# Tuning a minibinder against a bacterial prolyl isomerase

Target, a bacterial peptidyl-prolyl cis-trans isomerase: MILLSLDLVGLQNRYASKDNAMKKVQAGDHVIIEYEGMLEDDVIVESSSDNGPCEFEVGAGFMPPGFEKALIGMVEGEEKSVILPPAEAFGYKDNKLLHTVRRDVFGKNIEPKPGMVLGMSLENEGKNEKIPALVTAVNGEDVTIDFNHPLAGKTISYKLTLKAINKK

Starting binder, 68 residues: MKKYKYYIYDYKNGKWIELDPNLTLEEIREIVDKLYEEYPGGIRPMPFKEVELENGEIILVAVKVKKQ

Predicted structure:
Amino acid sequence: MILLSLDLVGLQNRYASKDNAMKKVQAGDHVIIEYEGMLEDDVIVESSSDNGPCEFEVGAGFMPPGFEKALIGMVEGEEKSVILPPAEAFGYKDNKLLHTVRRDVFGKNIEPKPGMVLGMSLENEGKNEKIPALVTAVNGEDVTIDFNHPLAGKTISYKLTLKAINKK
Amino acid sequence: MKKYKYYIYDYKNGKWIELDPNLTLEEIREIVDKLYEEYPGGIRPMPFKEVELENGEIILVAVKVKKQ
């Protein structure tokens, strides 16, 4: 009678350790992931090649909200694809950050073209700060520059691969 | 040989980081990769160089990093 009880306890302990190998991501976990972000109009394959795995704490706000939501419940080795609208990614564009400057500001040293990224001064609370800005259009003498975050207003498609859930 | 000051923008902290002017573009690529690992925002940082306009103003222009 005692031996049968001990055998059952031993078997349960072995199978219980298998259950721990199927841990799912929760907020507060440290994870190692690979990801590729894709945009409809200007990415991004280079970003996925160049980055390698990254490690961060889920729920700490280091990744976009929709990205972190997509991680919850994943298991090691799982791949997942998600499409994040701006509200769950990098927010919407603010039209007040679209500026038009005259072409002759650049002189002959720079020919502004759509797709160029420039660090230009933007007045903020009485200070001029250089902020990255994208040239979005050149129409004759008018150059439109956009000081928004590069991914503001973009829907981001992510392919996620969970490499590990780290034990601290 | 002309040396450029190179910068990267830290979007998480809203700051420009000036890189050592003796760095090559390949070395800058390595630094960009390390910074991306620390700041996983889904955008790989770009190196910028200073360009002086004819009126003496300095702006920054993003450069592509190429293998040689």

The site ran from the target's C54, F62 and M63, past H149, P150 and L151, to strands bearing V117, L118, G119, K130 and P132, and on to F106 and I110. The binder's fourth strand paired with the target's backbone at V117 and G119, while its other strands and loops supplied side chains around that pairing.

All structures were modelled, and computation rather than experiment decided whether a mutation strengthened binding, weakened it or left it alone. Each design was built from, and compared with, the best one so far, here called the working design.

## The binder's strands and neighboring loops

The first design carried L53I, in the binder's third strand, where leucine had rested against the target's F106. The score was essentially unchanged, and L53 was retained. Isoleucine reached F106 too, and the adjacent binder residue, E54, gained packing and a backbone hydrogen bond with the target's V105. Either of these similarly sized hydrophobic side chains apparently suited the spot.

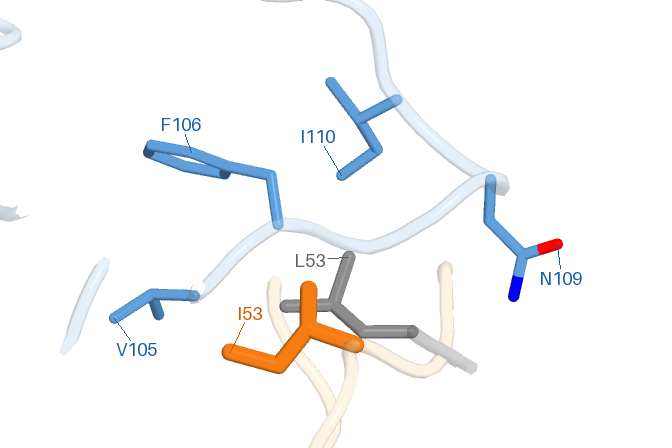
Binder mutation L53I beside the target's V105, F106, N109 and I110, with the old side chain in gray, the new one in orange and target residues in blue. In every panel, a dashed line is a polar contact in that particular model; the description keeps to bonds found in a majority of the models.

Y9Q, F48L and V61T were made together, each in a different strand. Y9 had lain against the target's P132, F48 against V117 and L118, and V61 against L118. This design was far inferior by the score and was discarded. It could not be placed reliably on the target. Losing aromatic rings and adding polar groups plausibly eroded the hydrophobic face, though no one mutation could be blamed.

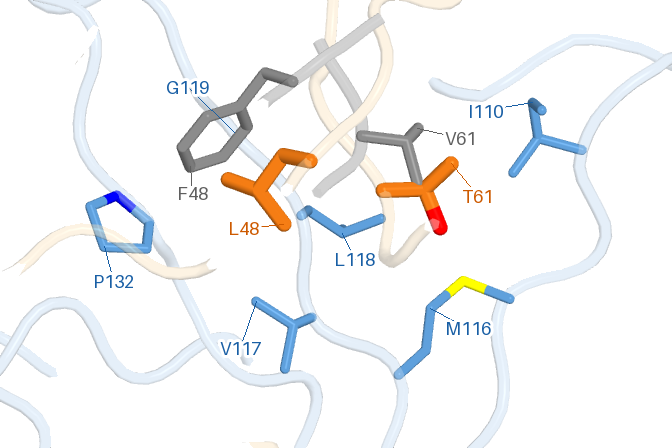
Binder mutations V61T and F48L near the target's V117, L118, G119 and P132.

Another design combined K12M and P40Y, both in loops, with L53W. The original residues had touched the target's F62 (K12), C54 and M63 (P40), and F106 (L53). The combination was predicted to destabilize the complex severely and was dropped. Again no trustworthy binding arrangement emerged. The large rings at 40 and 53 may have crowded the interface, but their effects could not be separated from that of K12M.

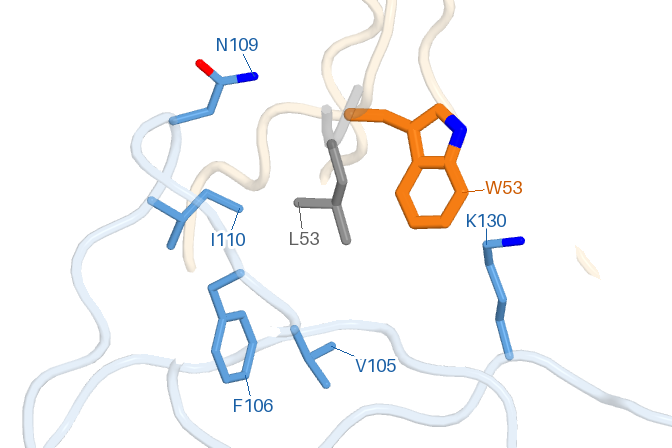
Binder mutation L53W, overlaid on the working design's pose, with the target's V105, F106, I110 and K130.

K12R was then tried alone, replacing the loop lysine that had leaned on the target's F62. It was predicted to stabilize the complex and entered the working design. Arginine kept the positive charge but made no persistent contact with the target. Elsewhere, the binder's F48 gained the target's P132, while Y11 lost H149 and P40 lost M63. These shifts did not clearly explain the improvement.

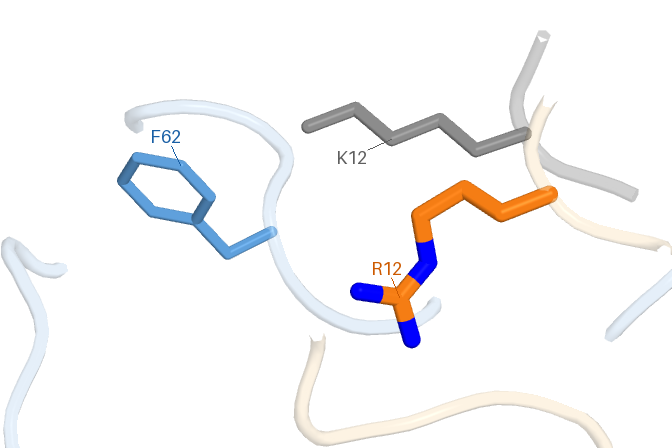
Binder mutation K12R and the target's F62.

E37M altered the binder's helix, where glutamate had sat against the target's N51. The score hardly moved, so the mutation was left out. Methionine also lay against N51, while the binder's I59 lost contact with the target's M120. The negative charge at position 37 seemed dispensable.

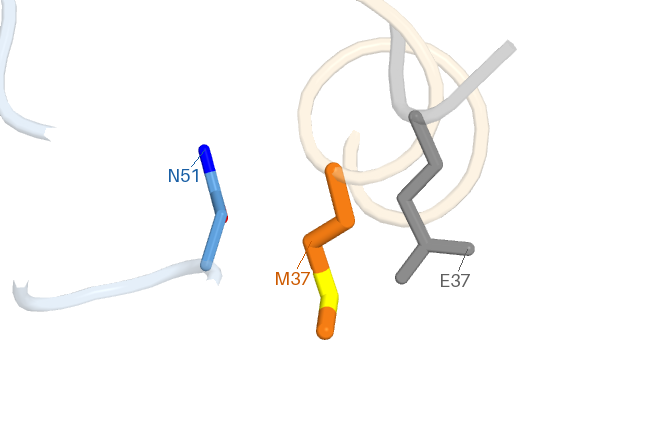
Binder mutation E37M next to the target's N51.

W16Y, E37S and E52L came as a set. W16, in the second strand, had covered the target's G119, K130 and P132 and hydrogen-bonded to the K130 backbone. E37 had touched the target's N51, and E52, in the third strand, had made a backbone hydrogen bond to its N109. Predicted stability stayed about level, and the set was not adopted.

Tyrosine preserved the hydrogen bond and packing at K130 but covered less surface. S37 only grazed the target's C54, and L52 its N109. A new hydrogen bond from the binder's R12 to the backbone of the target's F62 may have offset these losses.

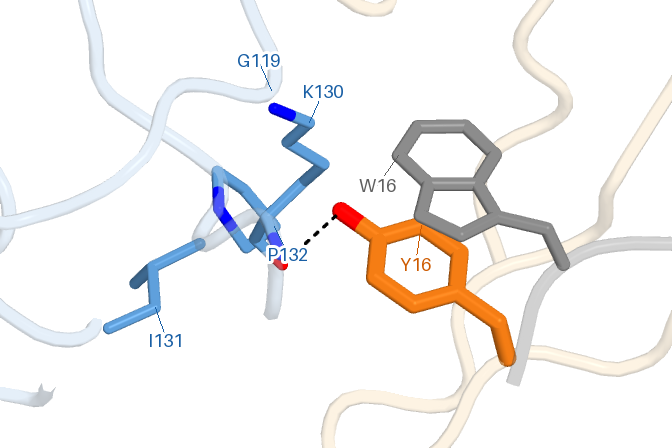
Binder mutation W16Y with the target's G119, K130, I131 and P132.

F48E changed the third-strand phenylalanine that now spanned the target's V117, L118 and P132. By the score, the design was greatly inferior, and F48 stayed. No dependable model of the complex was obtained. Glutamate is costly to pull out of water, and those nonpolar side chains offered nothing to balance its charge, which probably explained the result.

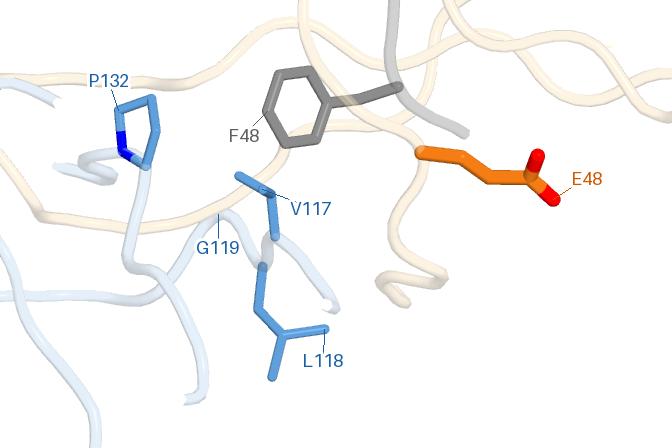
Binder mutation F48E, overlaid on the working design's pose, with the target's V117, L118, G119 and P132.

## The binder's helix and the loops around positions 41 and 54

G41P replaced a loop glycine whose backbone had hydrogen-bonded to the target's Y35. The design was superior by the score and became the working design. Proline gave up that bond and nestled against the target's Y35, F56 and F67, while the binder's P40 traded contact with the target's C54 for M63. A proline ring packs well against aromatic side chains, so it likely filled space that glycine had left empty. It may also have stiffened the loop.

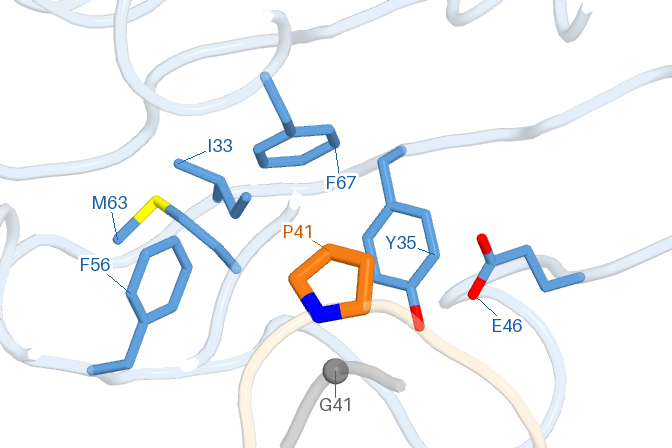
Binder mutation G41P among the target's Y35, F56, M63 and F67.

Y9E, Y36F and E54V followed together. Y9 had touched the target's P132, Y36 in the helix had lain against N51, and E54 in a loop had hydrogen-bonded to the K108 backbone. They were predicted to destabilize the complex sharply, and none was kept.

The binder shifted on the target. E9 scarcely reached P132, F36 still met N51, and V54 packed and paired backbones with V105. The binder's Y11 also lost the target's P132 and P150, and W16 lost its packing on K130. Weaker aromatic cover around P132 was a plausible cause, although Y9E was not tested alone.

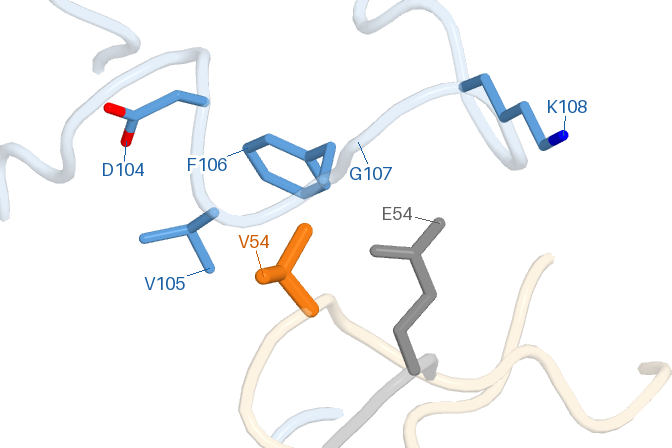
Binder mutation E54V alongside the target's V105, F106, G107 and K108.

E54D shortened the glutamate that bonded to the backbone of the target's K108. The result was a near tie, and E54 remained. Aspartate made the same hydrogen bond with the same charge, suggesting that the extra length mattered little.

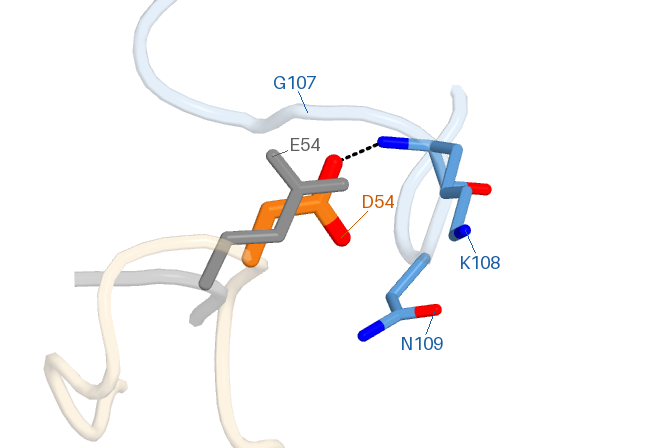
Binder mutation E54D with the target's G107, K108 and N109.

D33N removed a charge from a helix position that had no lasting contact with the target. It proved inferior by the score and was set aside. Asparagine made no lasting contact either. The binder's L53 gained the target's V105 and P40 lost F56, but the contacts offered no clear reason for the decline.

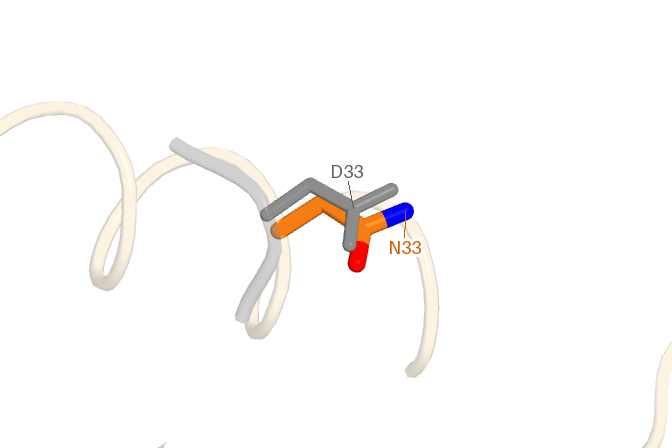
Binder mutation D33N, with no target residue near enough to be drawn.

Y36K exchanged the helix tyrosine that had rested on the target's N51. A large destabilization was predicted, so tyrosine was retained. Lysine only brushed N51. The binder gained contacts with the target's F62, F90 and V105, but P40 lost F56, F48 lost P132 and V61 lost I110. The broad, rigid ring may have helped seat the binder in a way that a flexible, charged chain could not.

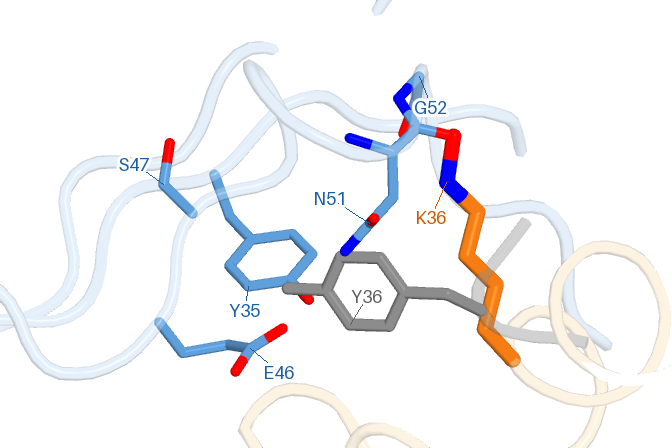
Binder mutation Y36K near the target's Y35, E46, S47 and N51.

## Across the interface, from the binder's helix to its fourth strand

E37R, Y39S and L60Q were introduced at once. E37 had touched the target's N51, and Y39, in the following loop, had no regular partner. L60, in the fourth strand, had paired backbones with the target's G119 and lain against G119 and K130. The trio was predicted to stabilize the complex, and all three joined the working design.

R37 kept the N51 contact and added a backbone hydrogen bond with the target's E55. S39 lightly met C54, E55 and F56, and the binder's P41 gained C54. Q60 kept the G119 pairing but lost leucine's packing. A closer fit along the target's C54–F56 strand, perhaps helped by positive charge near E55, could have been responsible, but the credit belonged to the set.

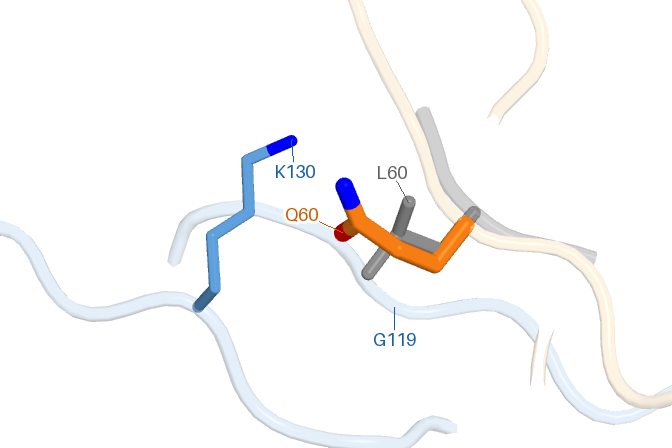
Binder mutation L60Q with the target's G119 and K130.

I43S, M46Y and E54D formed another combination. I43, in a loop, had sat against the target's H149, P150 and L151, and M46, in the third strand, against V117. E54 had touched G107 and K108 and bonded to the K108 backbone. The design was inferior by the score and was not carried forward.

S43 merely skimmed the target's F62, Y46 found no stable partner, and D54 kept only the hydrogen bond. New hydrogen bonds formed to the target's N51 and H149, while one between the binder's Y36 and the target's E46 disappeared. Since E54D alone had been neutral earlier, lost hydrophobic packing at 43 or 46 was the likelier cause.

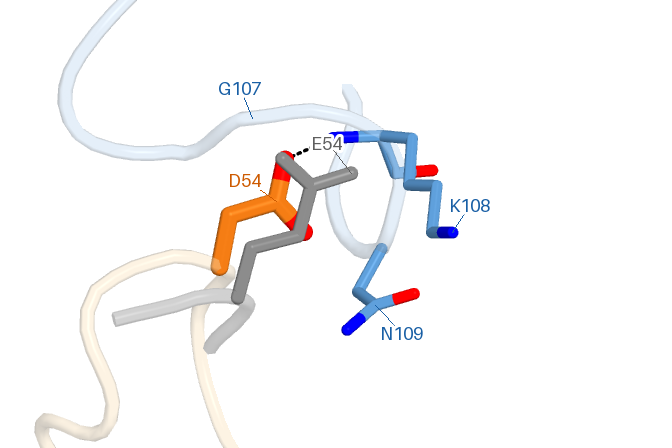
Binder mutation E54D beside the target's G107, K108 and N109.

R44D reversed the charge of a loop residue that had only grazed the target's N51. It was predicted to destabilize the complex, and arginine stayed. Aspartate landed close to the target's E46, where the like charges probably repelled. The binder's Y36 also lost its hydrogen bond to E46, P41 lost the target's C54, and I59 lost F106.

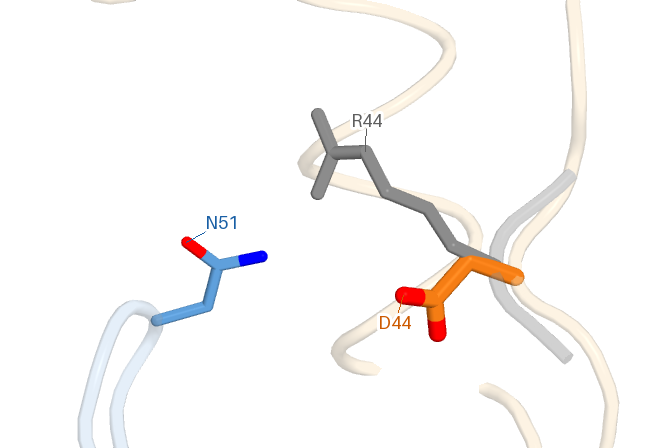
Binder mutation R44D and the target's N51.

D33N and E54D were revisited along with A62K. D33 had lacked a steady partner, E54 had engaged the target's G107 and K108, and A62, in the fourth strand, had packed and paired backbones with V117. The score was comparable, leaving the working design as it was.

N33 stayed clear of the target, D54 held on to K108, and K62 preserved both interactions with V117. The binder's Q60 gained a hydrogen bond to the target's K130, while M46 lost V117. The earlier penalty for D33N was either offset or dependent on its surroundings.

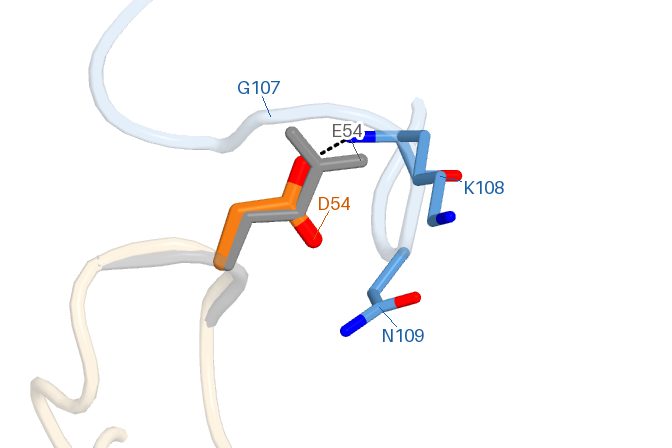
Binder mutation E54D against the target's G107, K108 and N109.

## The resulting complex

The best design overall carried K12R, E37R, Y39S, G41P and L60Q. It was far superior to the starting binder by the score, and its interface was modelled with confidence.

Final binder: MKKYKYYIYDYRNGKWIELDPNLTLEEIREIVDKLYRESPPGIRPMPFKEVELENGEIIQVAVKVKKQ

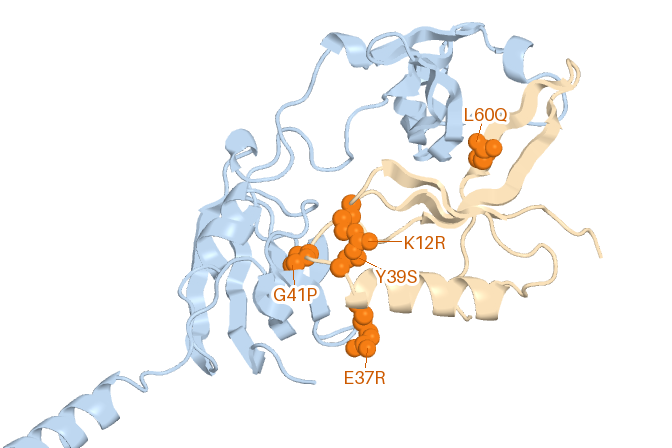
The whole final complex, with the target in pale blue, the binder in pale orange and side chains that differ from the start as orange spheres.

## What this target wants from a binder

The predictions favored a binder strand paired with the target's V117 and G119, flanked by hydrophobic side chains. The backbone pairing survived side-chain changes at binder positions 60 and 62. Phenylalanine suited position 48, over the target's V117 and P132, and leucine or isoleucine suited position 53, against F106. Keeping the binder's Y9, I43, M46 and V61 also looked prudent, though they were changed only in combinations.

Toward the other end of the site, the predictions favored proline at binder position 41, against the target's Y35, F56 and F67, and tyrosine at 36, beside N51 and E46. Arginine was preferred to lysine at 12 for unclear reasons. R37, S39 and Q60 were supported as a group, and either acidic residue served at 54.

The changes to avoid, according to these models, were an acidic residue at binder position 48 on the hydrophobic patch, an acidic residue at 44 near the target's E46, and lysine in place of the ring at 36.